# Substitutions in an antibody against V-type proton ATPase subunit H

The starting design is an antibody Fv, a pair of heavy and light variable domains, modelled against part of V-type proton ATPase subunit H.

Target: MDIRGAVDAAVPTNIIAAKAAEVRANLVNWQSYLQSQMISAEDCEFIKKFEVANSEEKQIILTKEGHQCAKTFLNLMAHISKEQTVQYILTLIDDTLQVMSEMMVEDIL

Starting design: VH: EVQLVQSGAEVKKPGSSVKVSCKASGGTFDDYEYSWVRQAPGQGLEWMGGINFDVETLNYAQKFQGRVTITADESTSTAYMELSSLRSEDTAVYYCARADYSSDDDPPSWGQGTLVTVSS VL: NFMLTQPHSVSESPGKTVTISCTRSSGSISSYQVYWYQQRPGSAPTTVIYRNSDRPSGVPDRFSGSIDSSSNSASLTISGLKTEDEADYYCQSGGGSDGNRVFGGGTKLTVL

Modelled complex:
């Protein structure tokens, strides 16, 4: 493991480093967003299913519900301003891009 | 008992501002969303805006954007709504309401209302 | 943005059942939770239904809330009507534009 490379590539301020640690420690309570009427029931249902799915399950979800996936991420990013939650959503988007890349490789092979 | 106590009635001239307070008791102030809703005489309820500490939002209805300011003082457990450039059609009862959306047993509760009369 | 449309008034006799509708003009009624408020003359509103169908403590079980996706509406049903139920009733929901909350126009319930 190359700890020095990770530190060099991301030289965050103390505030940024503390926020990254908080994102990992603070799970998003999607039910609170639903009940506060900030997200729709459809988006809430999708994100709760997607975030717990493993890579193979995510591939299946993306094949069947790709439109809903894109819609949910766009809606969440458009309406949510809490930094920890936005950062969490960005990690899920990154996971999605990784899964899509794997799907493209599998299709070739 | 009463969980939201609002400031008293006010009489204002057109063009002035009003700031209504809403003192909360019970629960942790930051667990709640605080909303402001008004009701003109003989009319229905109209949402003005709200502040939510859990999801960290401050939203205003488009109709009031630029005239309404919602603030809070956590040390006194008090939410505020200020409406500027008052007109006669702003005559209404102004309510605060709060809800803890993380709790199953805490439906929205309402303050007693504050009558604001705008007359020349 | 969207509107919630309620009948202006409804009336029914004591002991009977009344249903107050709340129709959403755009977007799905089932996408955002619906709340119902009762307001007696001269009083602040009180919550009688939250989260589509949940009753606060102290609200009689003759009050019920429901959602109908096919008509894009929510309903407040009050059975066993009592004269004390005479009030204005408002539905409320969210969605549409960022953070916006919308109330229905209100329904005056008269118990004859």

All structures and binding outcomes here come from computation, and none is measured. Numbering runs sequentially along each chain, and binder residues are labelled heavy or light.

The Fv sits across a target loop, Q37 to S40, and the helices on either side. Light CDR3 gathers hydrogen bonds around target Q37, while light CDR1 follows the stretch from target Q35 to E42. Heavy CDR3 rests against target Q35 and S36, and heavy CDR2 meets target S32, Y33, M38 and K82. Each mutant is made from, and compared with, the best design so far, called the template.

1. Against the target, the light Q33Y mutant is predicted to perform better than the starting design. In CDR1, glutamine lies against target Q35 and makes a backbone hydrogen bond with Q37. Tyrosine spans target L34 and Q35 and hydrogen-bonds to Q31, while heavy Y101 gains a backbone bond to target S32. A broad ring with a polar tip plausibly suits this partly greasy, partly polar helix. This mutant becomes the template.

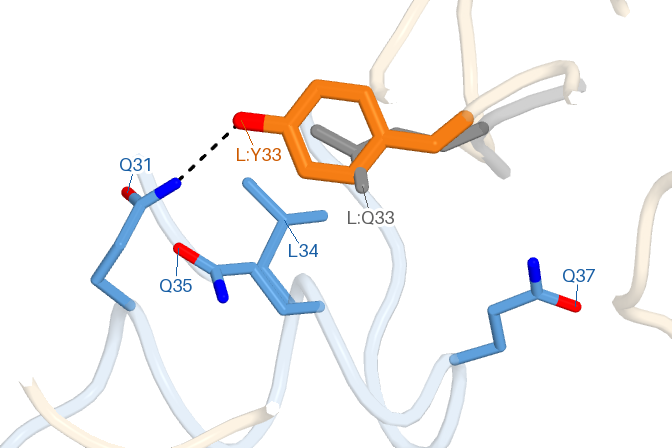
Light Q33Y, with the old side chain in gray, the new one in orange, and target Q31, L34, Q35 and Q37 in blue. Each close-up shows one of several predicted models, with close polar atoms joined by dashes; only those that persist from model to model count as bonds in the text.

2. The light S31I mutant is expected to be far less able to bind the target, and is dropped. This CDR1 serine pairs backbone to backbone with target A41 and hydrogen-bonds to E42. Isoleucine has no hydroxyl to offer the glutamate and may crowd the site, though its modelled placement is too uncertain to tell.

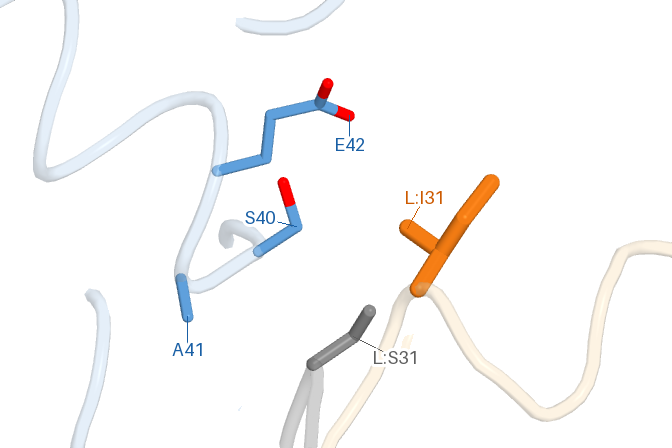
Light S31I beside target S40, A41 and E42.

3. Light R101K gives what is predicted to be a better binder than the template. The CDR3 arginine hydrogen-bonds to the backbone of target S36 and both touches and bonds to Q37. Lysine keeps only the S36 bond, so the contacts do not explain the gain, although its smaller charged tip may fit more easily. The substitution is carried forward.

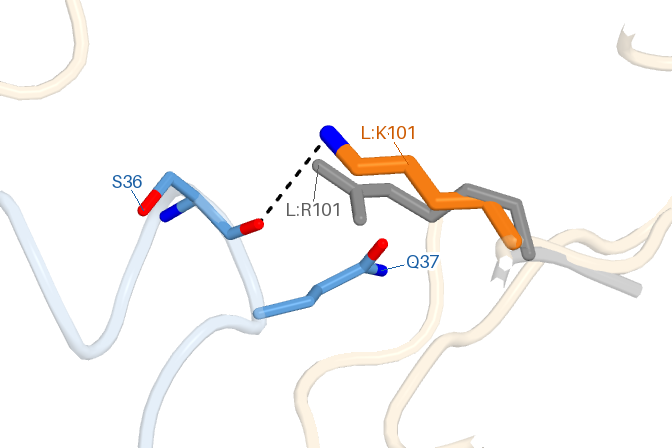
Light R101K beside target S36 and Q37.

4. Heavy Y101F seems to leave predicted affinity intact. Like tyrosine, phenylalanine at this CDR3 position rests on target Q35 and S36 and makes a backbone hydrogen bond with Q35, though it no longer leans on S32. The hydroxyl appears dispensable, but the template keeps tyrosine.

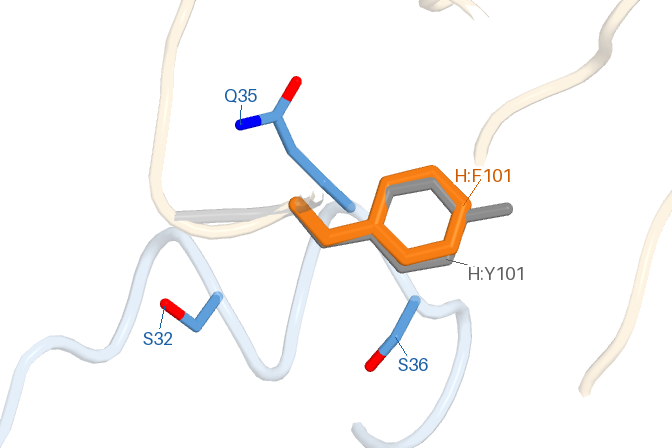
Heavy Y101F beside target S32, Q35 and S36.

5. Against the target, the light S31Y mutant is predicted to perform far worse than the template. Tyrosine trades the bonds to target A41 and E42 for contact with S40. The heavy chain also rearranges, losing contacts with target M38, S81 and Q35 while gaining a hydrogen bond to N29 and a salt bridge to K82. Both bulky replacements fare badly, suggesting that this site needs a small hydrogen-bonding residue. Serine stays.

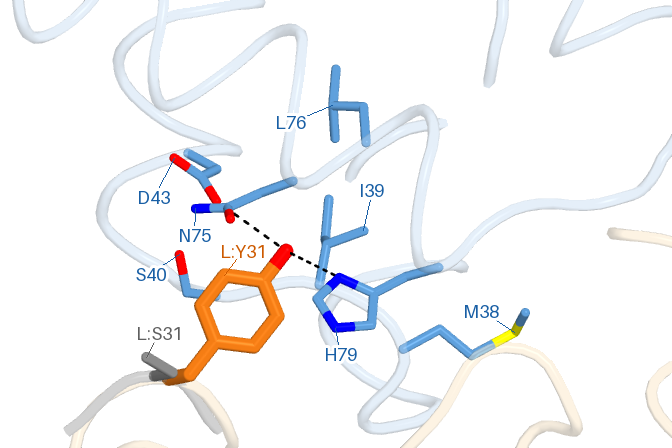
Light S31Y, with the old binder laid onto the new pose, near target M38, I39, S40, D43, N75, L76 and H79.

6. The heavy E56F mutant is expected to be less able to bind, and is set aside. Both CDR2 residues make a backbone hydrogen bond with target S81 and lie against K82, so the contacts offer no explanation. One possibility is that glutamate's negative charge suits the nearby lysine better than a neutral ring does.

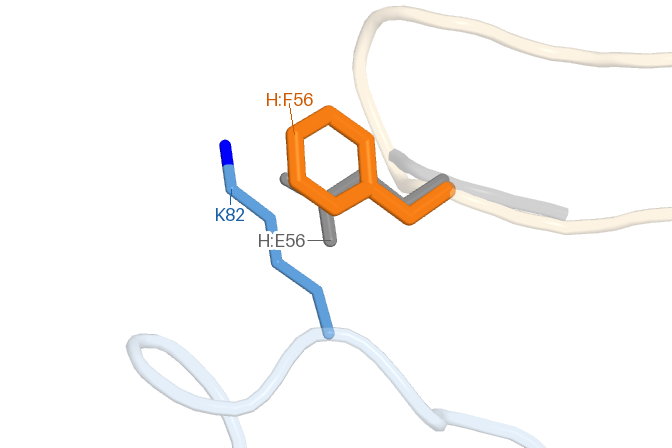
Heavy E56F beside target K82.

7. Heavy V55L likely makes a better binder than the template, according to the prediction. Valine in this CDR2 position touches target Y33 and M38, whereas the longer leucine touches S32 and Y33. Next door, heavy D54 exchanges its hydrogen bond to target S32 for a salt bridge with K82. Which of these shifts matters, if any, is unclear. Leucine joins the template.

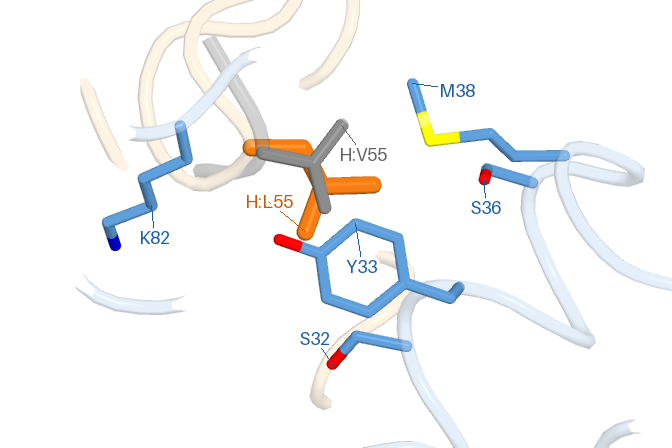
Heavy V55L among target S32, Y33, S36, M38 and K82.

8. Light G95H seems to preserve computed affinity. Glycine and histidine both merely graze target Q37 from CDR3, so the added ring apparently finds room without finding a partner. The template keeps glycine.

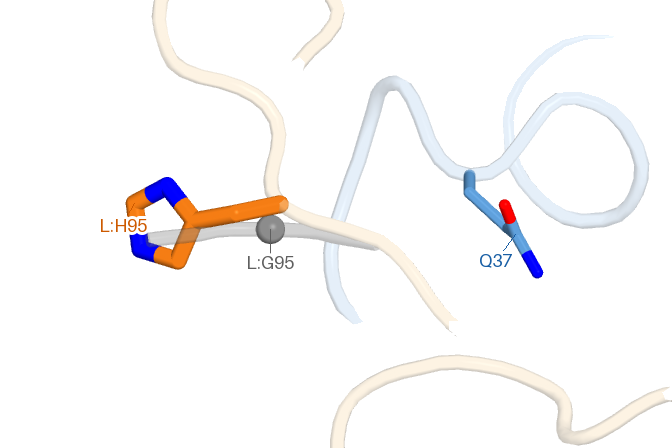
Light G95H beside target Q37.

9. Against the target, the heavy T57A mutant is predicted to perform on a par with the template. Alanine maintains this CDR2 position's contact with target M38, suggesting that threonine's hydroxyl matters little. Heavy L55 also reaches target M38, and heavy E33 gains a hydrogen bond to target S36, without net benefit. Threonine stays.

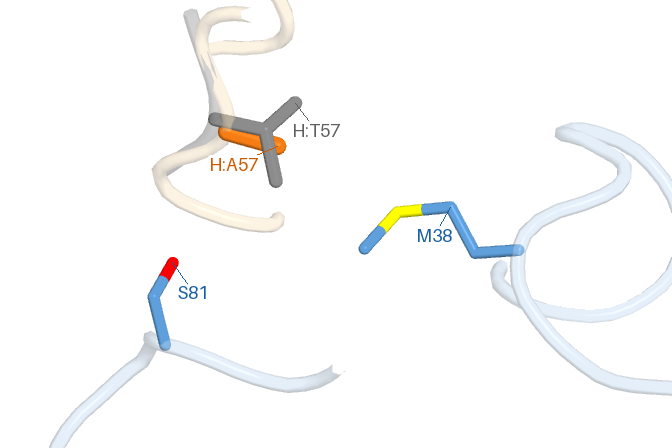
Heavy T57A beside target M38 and S81.

10. Heavy S102L is expected to leave the Fv far less able to bind, and is dropped. Either residue only brushes target N29 and S32, but its CDR3 neighbor, heavy Y101, loses a backbone hydrogen bond to target Q35. The bulkier, nonpolar leucine may disturb the shape of the loop.

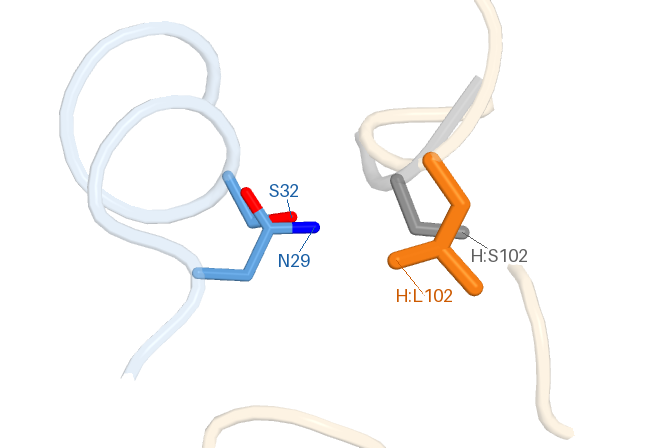
Heavy S102L beside target N29 and S32.

11. Heavy S103N gives a binder modelled as level with the template. The CDR3 serine makes a backbone hydrogen bond with target Q35, whereas asparagine holds no lasting contact. Heavy D104 picks up a hydrogen bond to that same glutamine, which may compensate. The template is unchanged.

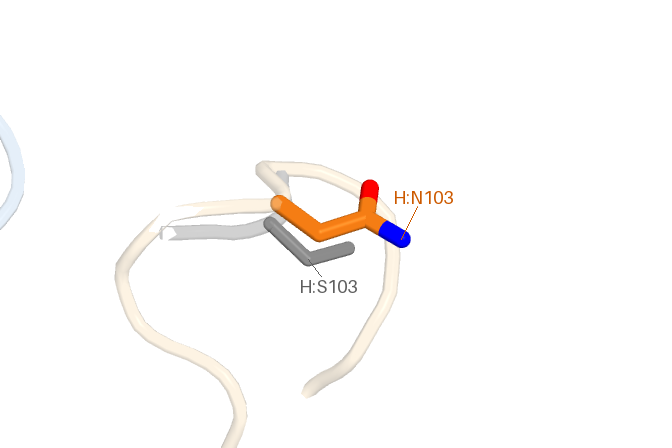
Heavy S103N, with no target residue near enough to be drawn.

12. Light S93V seems to diminish predicted affinity sharply. Both CDR3 residues scarcely reach target Q37, and elsewhere heavy L55 shifts from target S32 to M38. These changes hardly explain so large a loss. Perhaps the branched valine disturbs the loop that presents light Q92 and K101. Serine is retained.

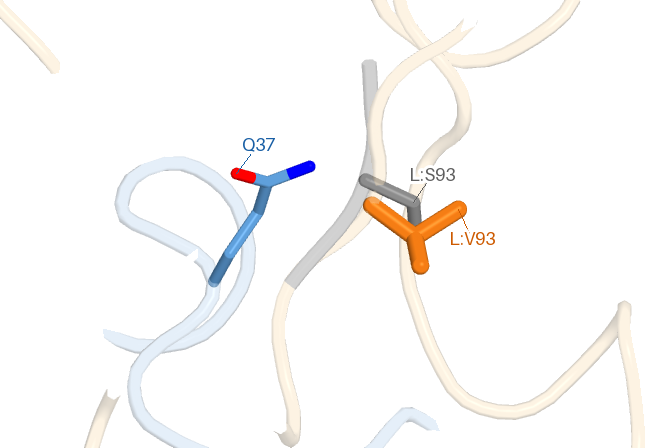
Light S93V beside target Q37.

13. Against the target, the light Y32N mutant is computed to perform far worse than the template. The CDR1 tyrosine lies across target Q37, I39 and S40, while asparagine offers just a hydrogen bond to the I39 backbone. Light Y35 also loses its contact with target Q37. New bonds from heavy E33 to target S36 and from light S97 to target H79 do not rescue it, suggesting that the ring's broad surface matters more. Tyrosine stays.

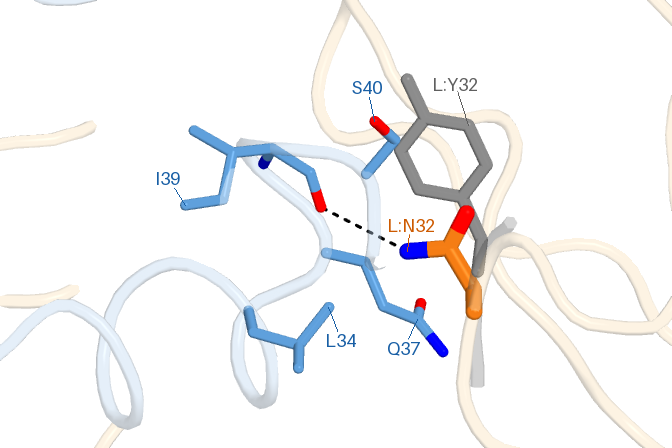
Light Y32N among target L34, Q37, I39 and S40.

14. The heavy T57R mutant is expected to be about as able to bind as the template. Arginine preserves the contact with target M38 and adds a hydrogen bond to the H79 backbone, while heavy L55 also meets target M38. The cost of pinning down a flexible side chain may cancel any gain. It is not carried forward.

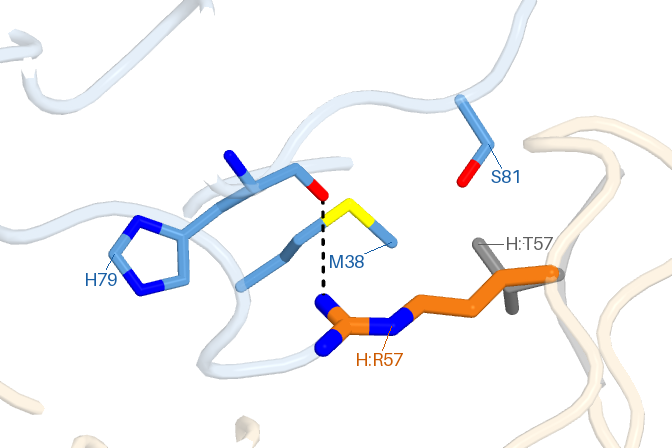
Heavy T57R beside target M38, H79 and S81.

15. Heavy L55T is likely on par with the template in predicted binding. Threonine touches target Y33 and M38, as valine did, in place of leucine's S32 and Y33. Heavy D54 swaps its salt bridge back for the hydrogen bond to target S32, and heavy Y101 loses its backbone bond to that serine. Neither the salt bridge nor greasy bulk, then, readily explains leucine's earlier gain. Leucine remains.

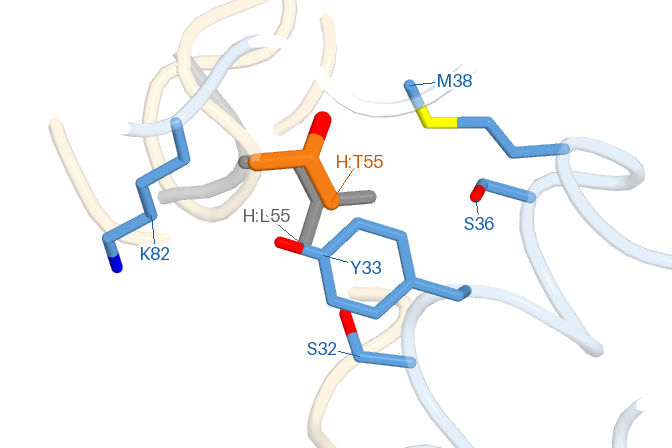
Heavy L55T among target S32, Y33, S36, M38 and K82.

16. Heavy Y101F, now on the template carrying heavy L55, again seems to leave predicted affinity intact. Phenylalanine keeps the backbone bonds to target S32 and Q35 and still rests on Q35 and S36. Packing against target S32 goes, and heavy E33 gains a hydrogen bond to target S36. Ring and backbone appear sufficient, though the template keeps tyrosine.

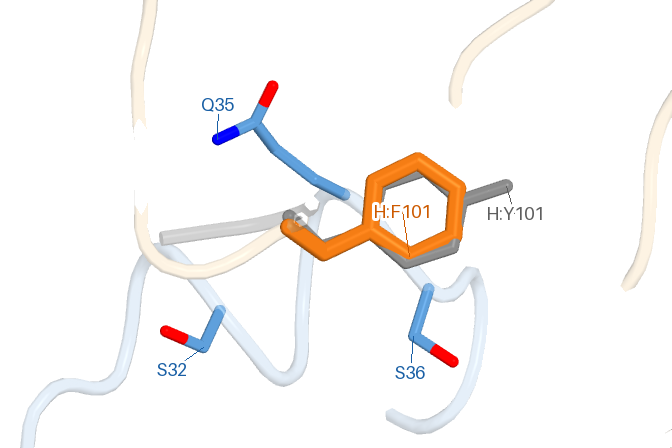
Heavy Y101F beside target S32, Q35 and S36.

17. Against the target, the light D98T mutant is predicted to match the template. The CDR3 aspartate has no stable contact, and threonine only skims target H79. Light K101 loses its bond to the target S36 backbone at no evident cost, suggesting that this bond is not essential. Aspartate stays.

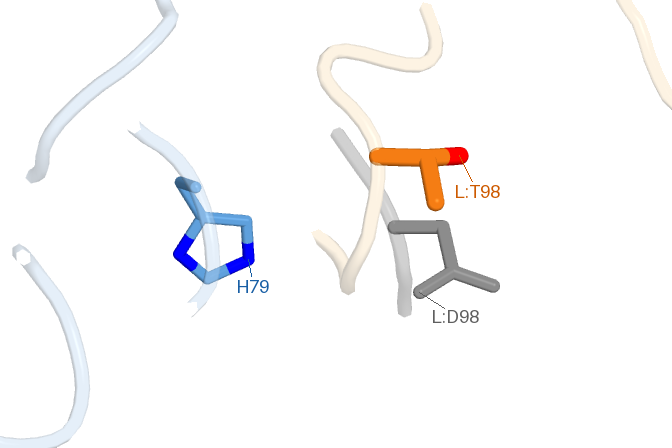
Light D98T beside target H79.

The best design overall is mutant 7, which combines light Q33Y, light R101K and heavy V55L. It is predicted to bind far better than the starting design, with a confidently modelled interface.

Final design: VH: EVQLVQSGAEVKKPGSSVKVSCKASGGTFDDYEYSWVRQAPGQGLEWMGGINFDLETLNYAQKFQGRVTITADESTSTAYMELSSLRSEDTAVYYCARADYSSDDDPPSWGQGTLVTVSS VL: NFMLTQPHSVSESPGKTVTISCTRSSGSISSYYVYWYQQRPGSAPTTVIYRNSDRPSGVPDRFSGSIDSSSNSASLTISGLKTEDEADYYCQSGGGSDGNKVFGGGTKLTVL

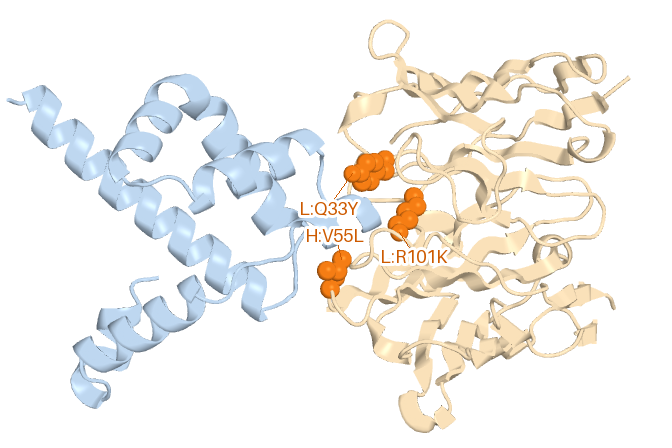
The whole final complex, with the target in pale blue, the binder in pale orange, and the side chains of light Q33Y, light R101K and heavy V55L as orange spheres.

The predictions favor a binder whose light CDR1 closely follows the target from Q31 to E42. That means a small hydrogen-bonding serine at light 31 for target A41 and E42, a broad ring at light 32 over the target loop, and tyrosine at light 33 against the helix. Light Y35 and Q92 also engage target Q37, and lysine is preferred to arginine at light 101.

On the heavy chain, either tyrosine or phenylalanine serves at 101, against target Q35 and S36. Heavy D54 and E56 put acidic side chains near target K82, with glutamate favored over phenylalanine at heavy 56. At heavy 55, leucine is favored over valine, with threonine about as good as leucine, while heavy 57 accepts short or long side chains beside target M38.

The predictions argue against adding bulk at light 31, trading the ring at light 32 for a small polar group, or putting larger nonpolar residues in place of heavy S102 and light S93. Those two serines have little direct contact with the target, yet may support the loops that engage it.